# Designing an antibody Fv against a tetratricopeptide repeat protein

This site posed a problem of mixed charge. On the target, a tetratricopeptide repeat protein from sulfur-oxidizing symbionts, a lysine-bearing N-terminal tail lay near a glutamate-rich helix and loop, with hydrophobic side chains scattered among them. One binding surface had to accommodate all three kinds of chemistry. Every structure and binding outcome here was computed by a prediction model, and none was measured.

Target: MLKKMTLDELKAELNAINSSDNHTRKIEICTQILELIPEEAKDDKFKAFNDRGSTYANLGEYQKAINDYYQSIQ

Starting Fv: VH: EVQLVESGGVVVQPGGSLRLSCAASGFTIISYSTSWVRQAPGKGLEWVSLISRYGDTTYYADSVKGRFTISRDNSKNSLYLQMSSLRAEDTALYYCASTYSVRTSGYSYRKDVWGKGTTVTVSS VL: DIQMTQSPSSLSASVGDRVTITCQASQVIDRWLNWYQQKPGKAPKLLIYDASNLYTGVPSRFSGSGSGTDFTFTISSLQPEDIATYYCQQDDYYPLTFGPGTKVDIK

Here is the predicted structure of the unmutated complex.
């Protein structure tokens, strides 16, 4: 079973772990944020895609990083 | 006017394979997560699978895990359910349902779109 | 998986009656519980989301309450067009799960 989290909870956890090396959890959190933000919330969209892209780059997942950076500016 | 239209339901033998389609019109599926929900004759609703808004996460009910694959094609504004190793208990009306959801500690908003369903019969 | 139960499994009531349906989750799901109406031969329709929010276009005679494991759905004054089966659905954990449904009919 996987618990769904609220946007507030996800943002709070992302802030709490932003300096850590917990790359798997950062990717999970950013992915869930992208499911819950309003379509018009461009700043939130940019941050979530950009943070996930940076995390993929740190893992060597460069194609995923590029795709996320592209999505962040759309 | 927003619509989801399912297709591809047929009679199929046990062990067989089948692909269901769900076509959206009047809205873009990229803004929505989409589920398949099924209902066996005379029975209740059973959630089957979900694909996330951007398509990078999928979830499955335990009863179909390993046999069914959900996917999306944004260029066709369509969702798919690839079914394999079909069993008699997979016989059901299959609905496609799209959800736009915002959920915070102090605010919730939701928009649902449901199709009319397509019938799958698995018969020996 | 989270099991959902509903009570009663079926009921009959008169037009104008107050109808109450309960739903229980096998573990805490906060307020993340939806209620659906399904009429024969039709797709389900969302009535109540996240325990108590009325879905757009749904008449105000429908309401929901509860949190944790115990939830209540109420029709304040039953109308002939409310003949249907009503399902609760937990929306806190994957896999999502529906209750078994409650058939509502008119005497």
């Amino acid at each position: 079973m996987l618990k769904k989290m609220t946007l507030d909870e996800l943002k709070a956890e992302l802030n709490a772990i932003n300096s850590s090396d917990n790359h798997t959890r950062k990717i999970e959190i950013c992915t869930q944020i992208l499911e819950l933000i309003p379509e018009e919330a461009k700043d939130d969209k940019f941050k979530a895609f950009n943070d996930r892209g940076s995390t993929y780059a740190n893992l060597g997942e460069y194609q995923k990083a590029i795709n996320d950076y592209y999505q962040s500016i759309q | 006017e927003v619509q989801l239209v399912e297709s591809g339901g047929v009679v199929v033998q046990p062990g067989g394979s089948l692909r269901l389609s769900c076509a959206a019109s009047g809205f873009t599926i990229i803004s929505y997560s989409t589920s398949w929900v099924r209902q066996a004759p005379g029975k209740g609703l059973e959630w089957v699978s979900l694909i996330s808004r951007y398509g990078d996460t999928t979830y499955y009910a335990d009863s179909v895990k390993g046999r069914f694959t959900i996917s999306r094609d944004n260029s066709k504004n369509s969702l798919y359910l690839q079914m394999s190793s079909l069993r008699a208990e997979d016989t059901a009306l299959y609905y496609c349902a799209s959800t736009y959801s915002v959920r915070t500690s102090g605010y919730s908003y939701r928009k649902d779109v449901w199709g009319k369903g397509t019938t799958v019969t698995v018969s020996s | 998986d989270i099991q959902m139960t509903q009570s009663p499994s079926s009921l009959s009531a008169s037009v104008g009656d107050r109808v109450t349906i309960t739903c229980q989750a096998s573990q805490v799901i906060d307020r993340w519980l939806n209620w659906y109406q399904q009429k024969p031969g039709k797709a389900p329709k969302l009535l109540i989301y996240d325990a108590s929010n009325l879905y757009t276009g749904v008449p105000s005679r429908f309401s929901g309450s509860g949190s944790g494991t115990d939830f209540t759905f109420t029709i304040s004054s039953l109308q002939p067009e409310d003949i249907a089966t009503y399902y609760c659905q937990q929306d806190d954990y994957y896999p999502l799960t529906f209750g078994p449904g409650t058939k509502v009919d008119i005497k």

Numbering is sequential along each chain and follows no antibody scheme. Binder residues carry VH or VL, and all others belong to the target. Each round was built on and compared with the incumbent, the best design up to that point.

## CDR-H2 and the acidic helix

In round 1, replacing VH Ser52 with Arg was predicted to lower binding. The serine had packed against Glu35, and the variant could not be docked with confidence. Arginine would seem to suit an acidic neighbor, so the contacts left this result unexplained.

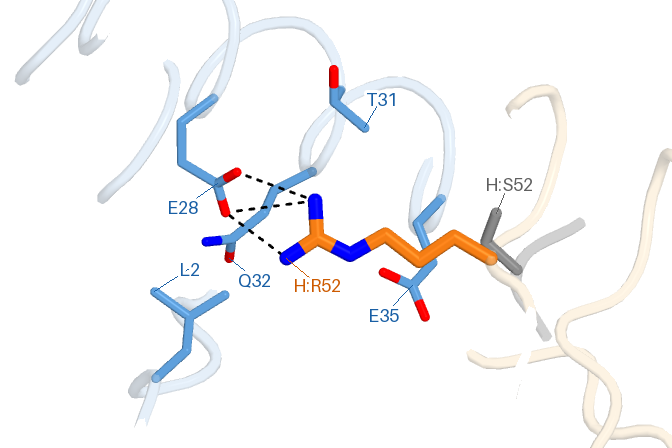
VH Ser52 to Arg near Glu28 and Glu35, with the old side chain gray, the new one orange and target residues blue. In every panel, a dashed line is a polar contact in that particular model; a bond that most other predictions lack is treated as absent in the text.

Round 2 combined VH Arg53 to His, VH Ser105 to Leu and VL Asp91 to His, and the predicted effect on binding was unfavorable. VH Arg53 had hydrogen-bonded to the backbone of Leu34, Glu35 and Ile37, VH Ser105 had bonded to Asp8, and VL Asp91 had paired with Lys4. No reliable pose emerged, and any of these polar contacts may have been missed.

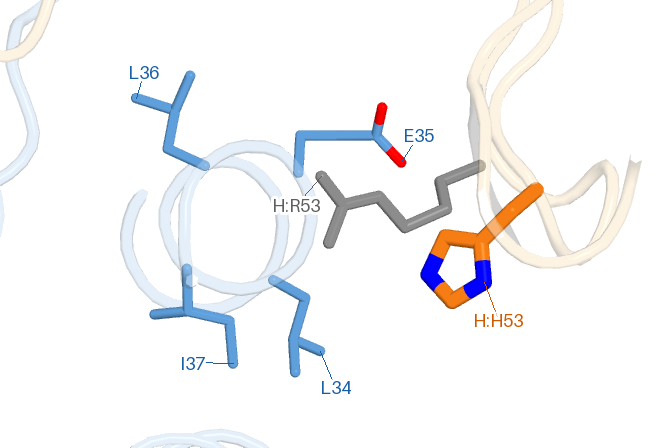
VH Arg53 to His, laid onto the earlier design's pose, beside Leu34, Glu35 and Ile37.

In round 3, VH Tyr54 to Ser, VH Thr57 to Arg and VL Asp92 to Lys were together predicted to reduce affinity. The tyrosine had rested on Leu34 and Phe49, the threonine had grazed Thr31, and the aspartate had formed a salt bridge with Lys3. The variant's placement was uncertain, plausibly because it gave up a ring and set like charges together.

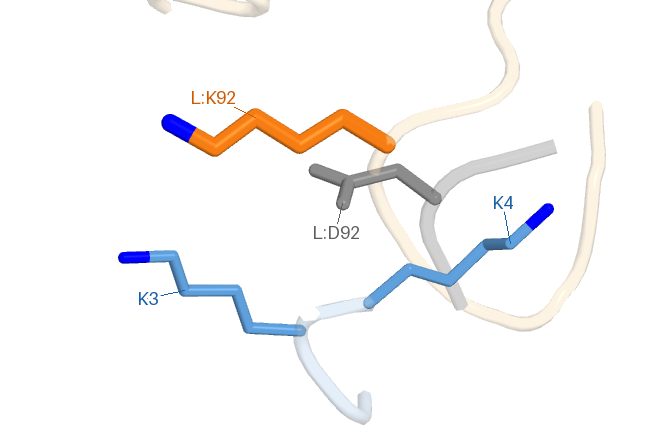
VL Asp92 to Lys beside Lys3 and Lys4.

With VH Ser31 to Arg, VH Ser52 to Arg and VH Gly55 to Ser, the round 4 design was predicted to outbind the incumbent, and all three were carried forward. VH Arg31 turned a hydrogen bond with Glu39 into a salt bridge, VH Arg52 bridged Glu28 and Glu35, and VH Ser55 made only marginal contact. VH Arg53 and VH Tyr54 also engaged Glu39, while VH Asp56 lost its bridge to target Arg52. Since VH Arg52 alone had fared worse, its value apparently depended on the accompanying replacements.

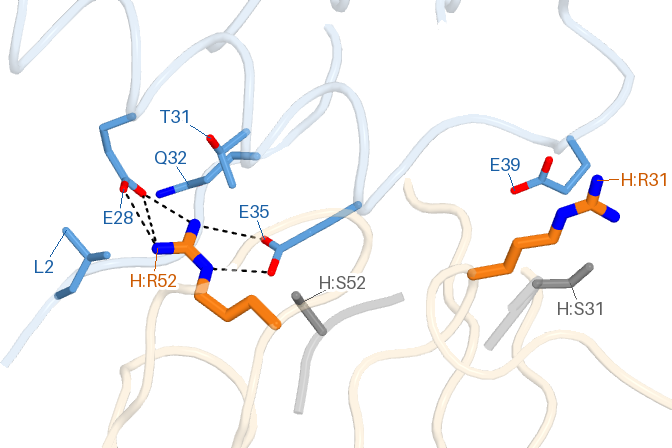
VH Ser52 to Arg and VH Ser31 to Arg with Glu28, Glu35 and Glu39.

## Packing on the tail and helices

When round 5 made VH Ser33 to Ala, VH Thr99 to Ser and VL Tyr93 to Gly, predicted binding fell sharply. The two VH residues had little or no target contact, whereas VL Tyr93 had lain against Leu2 and Lys3. Trading that ring for flexible glycine was the likeliest cause, though it was not isolated and the model found no dependable pose.

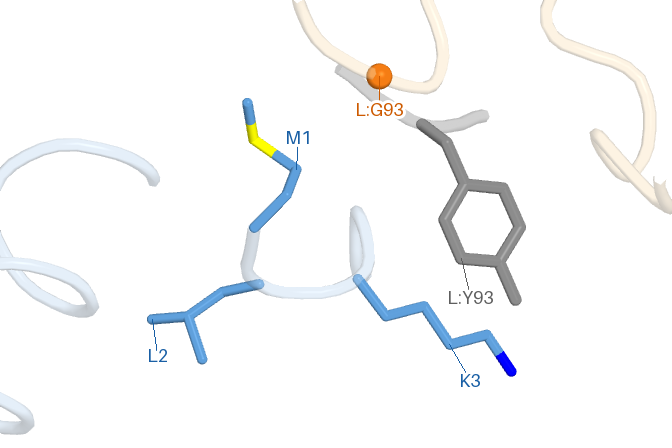
VL Tyr93 to Gly beside Met1, Leu2 and Lys3.

Round 6 tried VH Tyr54 to Met alone, with a strongly unfavorable predicted effect on binding. The tyrosine had packed on Leu34, Glu39 and Phe49 and hydrogen-bonded to Glu39. The methionine variant had no well-defined placement, suggesting that hydrophobicity could not substitute for a flat ring and its hydroxyl.

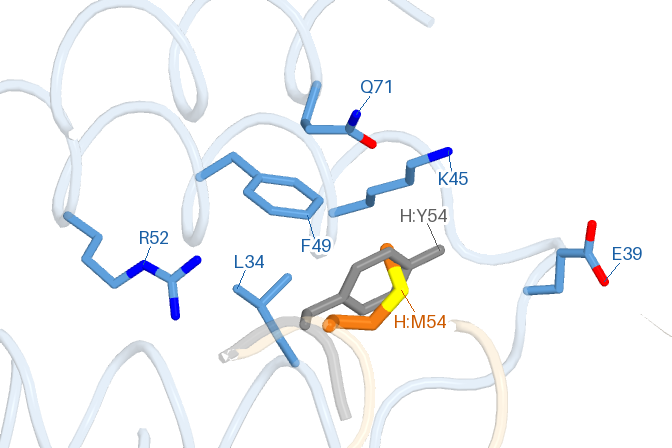
VH Tyr54 to Met among Leu34, Glu39 and Phe49.

In round 7, VH Arg52 to Asn, VH Arg53 to Lys and VH Ser101 to Asn were predicted to reduce affinity greatly. The arginines had covered Glu28, Glu35, Glu39 and nearby backbone, while the serine only brushed Glu35 and Leu36. Asparagine lacks the charge and lysine the forked hydrogen-bonding head of arginine, which may explain why no convincing complex formed.

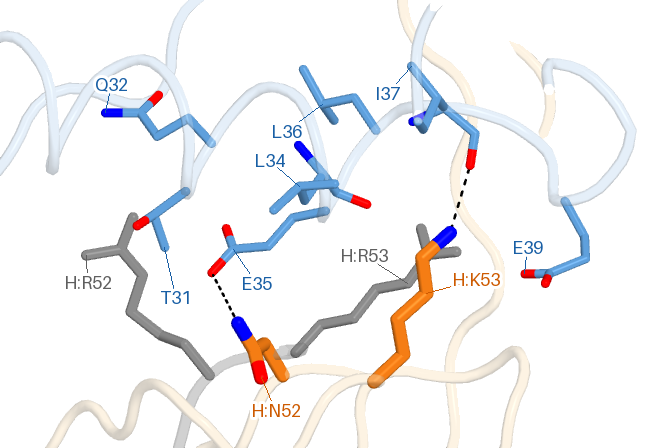
VH Arg53 to Lys and VH Arg52 to Asn near Leu34, Glu35, Ile37 and Glu39.

Carrying VH Arg52 to Ser and VH Tyr54 to Met, the round 8 design was expected to bind far more weakly than the incumbent. It surrendered both the Glu28 and Glu35 bridges and the ring on Phe49, and its pose was unresolved. The methionine had been very costly alone, so this said little about the serine.

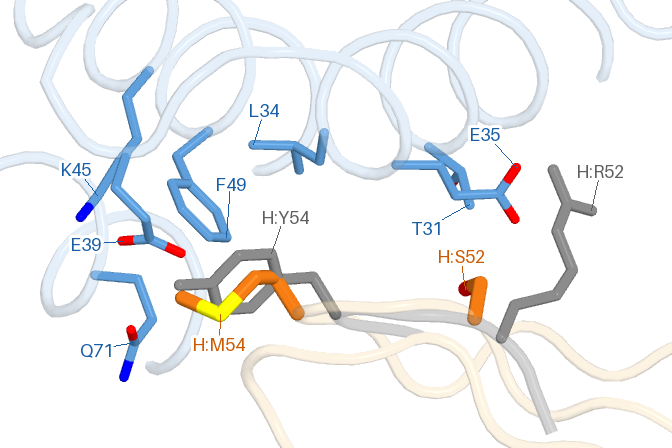
VH Tyr54 to Met and VH Arg52 to Ser near Leu34, Glu35, Glu39 and Phe49.

## Around the N-terminal lysines

Round 9 introduced VH Ser101 to Arg, VL Tyr93 to Pro and VL Leu96 to Val, and predicted binding dropped steeply. Only VL Tyr93 had made substantial contact, with Leu2 and Lys3. The model could not place the variant securely. As in round 5, the missing ring was a suspect, and proline may also have distorted CDR-L3.

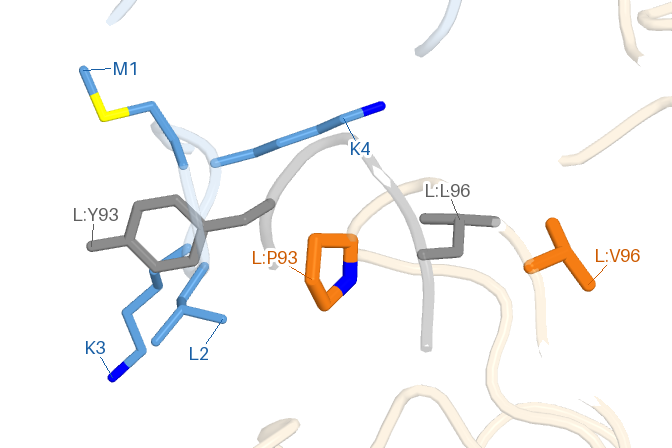
VL Tyr93 to Pro and VL Leu96 to Val beside target residues Met1 to Lys4.

Round 10 made VL Asp91 to Asn, and the modelled effect on binding was unfavorable. The salt bridge with Lys4 became a hydrogen bond. Elsewhere, VH Tyr100 shifted its backbone partner from Glu39 to Leu36, and VH Val102 left Pro38. Because the two side chains are similar in shape, the negative charge probably mattered.

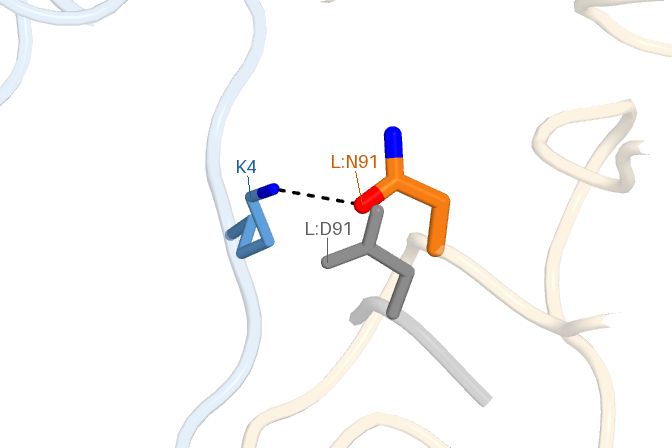
VL Asp91 to Asn beside Lys4.

In round 11, VH Ser33 to Arg was predicted to enhance affinity greatly, and it joined the incumbent. The serine had only skimmed Glu35, and the arginine sat near Lys4, a like charge. VH Tyr59 regained packing on Leu2 and VL Asp91 added a backbone hydrogen bond to Lys4. The tail may have been better seated, but the arginine's own contacts did not explain the gain.

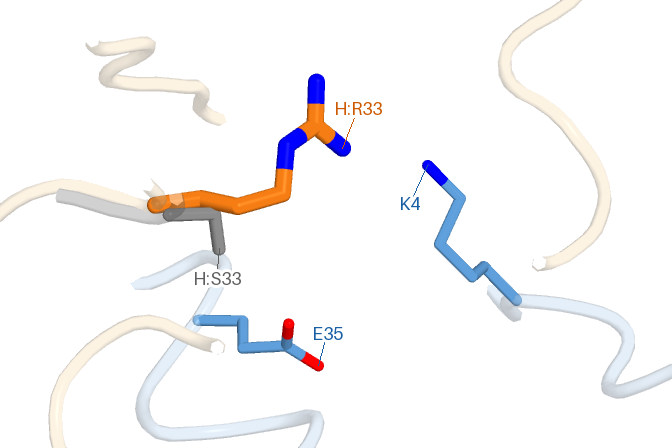
VH Ser33 to Arg near Lys4 and Glu35.

## The glutamates and the rim of the site

With VH Arg52 to Asn as its only replacement, the round 12 design was predicted to underperform the incumbent by far. Asparagine is too short and uncharged to reproduce the bridges to Glu28 and Glu35, and no trustworthy pose was found. In this background, unlike the starting one, the interface appeared to depend on that arginine.

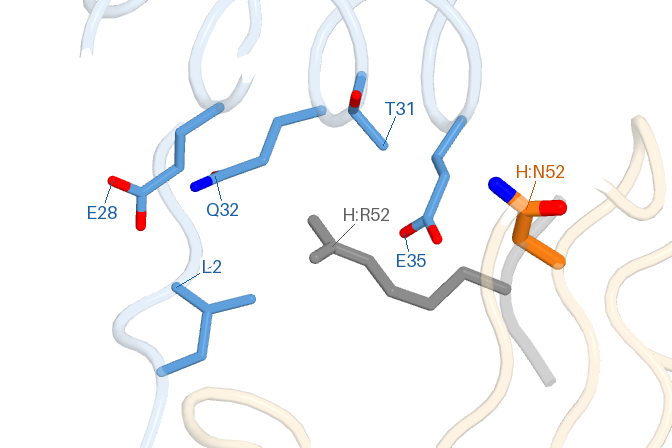
VH Arg52 to Asn near Glu28 and Glu35.

When round 13 made VH Arg31 to Glu, VH Thr34 to Pro and VH Lys111 to Met, predicted binding declined severely. VH Arg31 had paired with Glu39, and the other two had no persistent target contact. The docking became uncertain. Repulsion from Glu39 or a backbone strained by proline could each have been responsible.

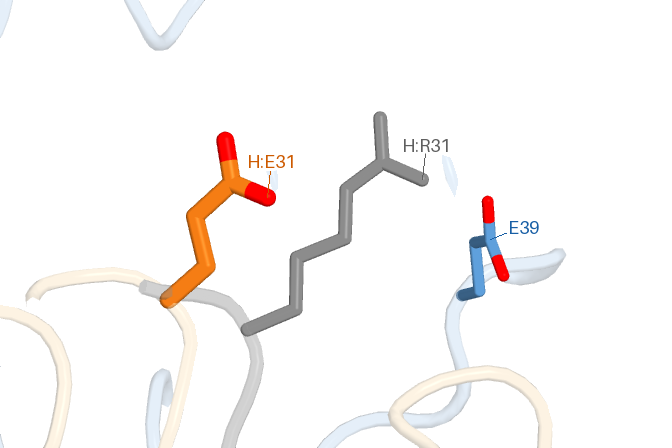
VH Arg31 to Glu beside Glu39.

Round 14 paired VH Arg52 to Lys with VH Tyr59 to Asn, and the computed effect on binding was very unfavorable. Lysine kept the bridge to Glu35 but not to Glu28, asparagine scarcely reached Leu2, and VH Tyr54 came off Leu34. Positive charge alone may have been insufficient, although the lost packing could also have contributed.

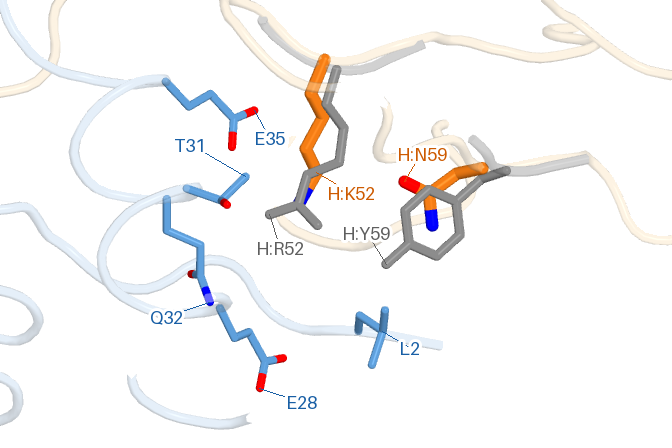
VH Arg52 to Lys and VH Tyr59 to Asn near Leu2, Glu28 and Glu35.

In round 15, VH Tyr100 to Asn and VL Tyr94 to Phe were predicted to reduce affinity markedly. VH Tyr100 had packed on Glu39 and bonded to its backbone. VL Tyr94 had contacted Leu2 and Lys4 while hydrogen-bonding to Glu35, which a phenylalanine side chain cannot do. With no firm pose, the two replacements could not be disentangled.

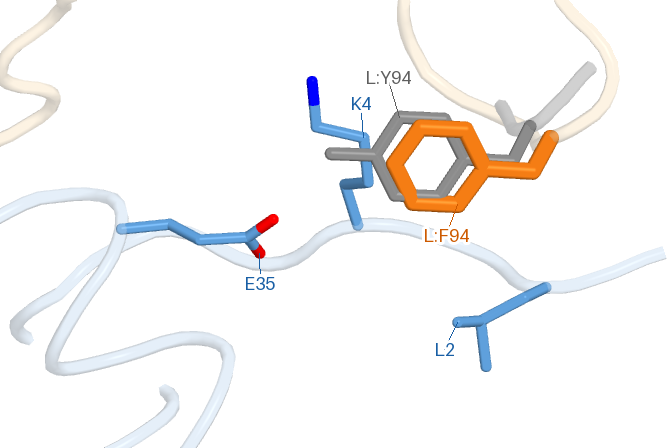
VL Tyr94 to Phe among Leu2, Lys4 and Glu35.

With VH Ile30 to Tyr and VL Pro95 to Asp, the round 16 design was expected to outbind the incumbent, and both were kept. The tyrosine packed on Gln71, where isoleucine had made no lasting contact, and the aspartate packed on Met1, which proline had only grazed. VH Val102 gained Ile37, while VH Arg31 lost Glu39 and VH Tyr59 lost Leu2. Broader packing at the rim may have outweighed those losses, but neither replacement was tried alone.

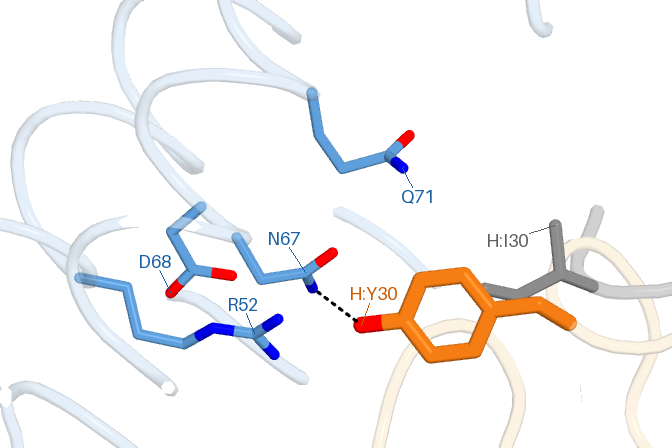
VH Ile30 to Tyr near Asp68 and Gln71.

## The resulting interface

The round 16 design was the best overall, with a confidently modelled interface and far stronger predicted binding than the start. It carried Tyr30, Arg31, Arg33, Arg52 and Ser55 in VH, and Asp95 in VL.

Final Fv: VH: EVQLVESGGVVVQPGGSLRLSCAASGFTIYRYRTSWVRQAPGKGLEWVSLIRRYSDTTYYADSVKGRFTISRDNSKNSLYLQMSSLRAEDTALYYCASTYSVRTSGYSYRKDVWGKGTTVTVSS VL: DIQMTQSPSSLSASVGDRVTITCQASQVIDRWLNWYQQKPGKAPKLLIYDASNLYTGVPSRFSGSGSGTDFTFTISSLQPEDIATYYCQQDDYYDLTFGPGTKVDIK

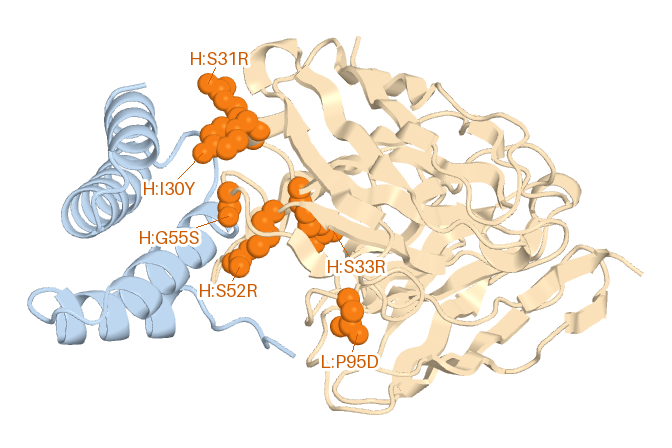
The final complex, with the target pale blue, the binder pale orange and side chains that differ from the start as orange spheres.

The predictions favored arginines facing the glutamates: VH Arg52 across Glu28 and Glu35, given its round 4 companions, and VH Arg53 at Glu39 and the nearby backbone. They favored aspartates facing the tail, most clearly VL Asp91 at Lys4, with VL Asp30 and VL Asp92 meeting Lys3. VH Arg33 was the exception to charge matching and the clearest gain from a single replacement.

Tyrosines supplied much of the packing. VH Tyr54 on Leu34, Glu39 and Phe49 had the firmest support, while the case for VH Tyr30, VH Tyr100, VL Tyr93 and VL Tyr94 rested on combined replacements. The predictions argued against removing those rings or their hydrogen bonds, shortening the central arginines, and neutralizing or reversing the acidic charges opposite Lys3 and Lys4.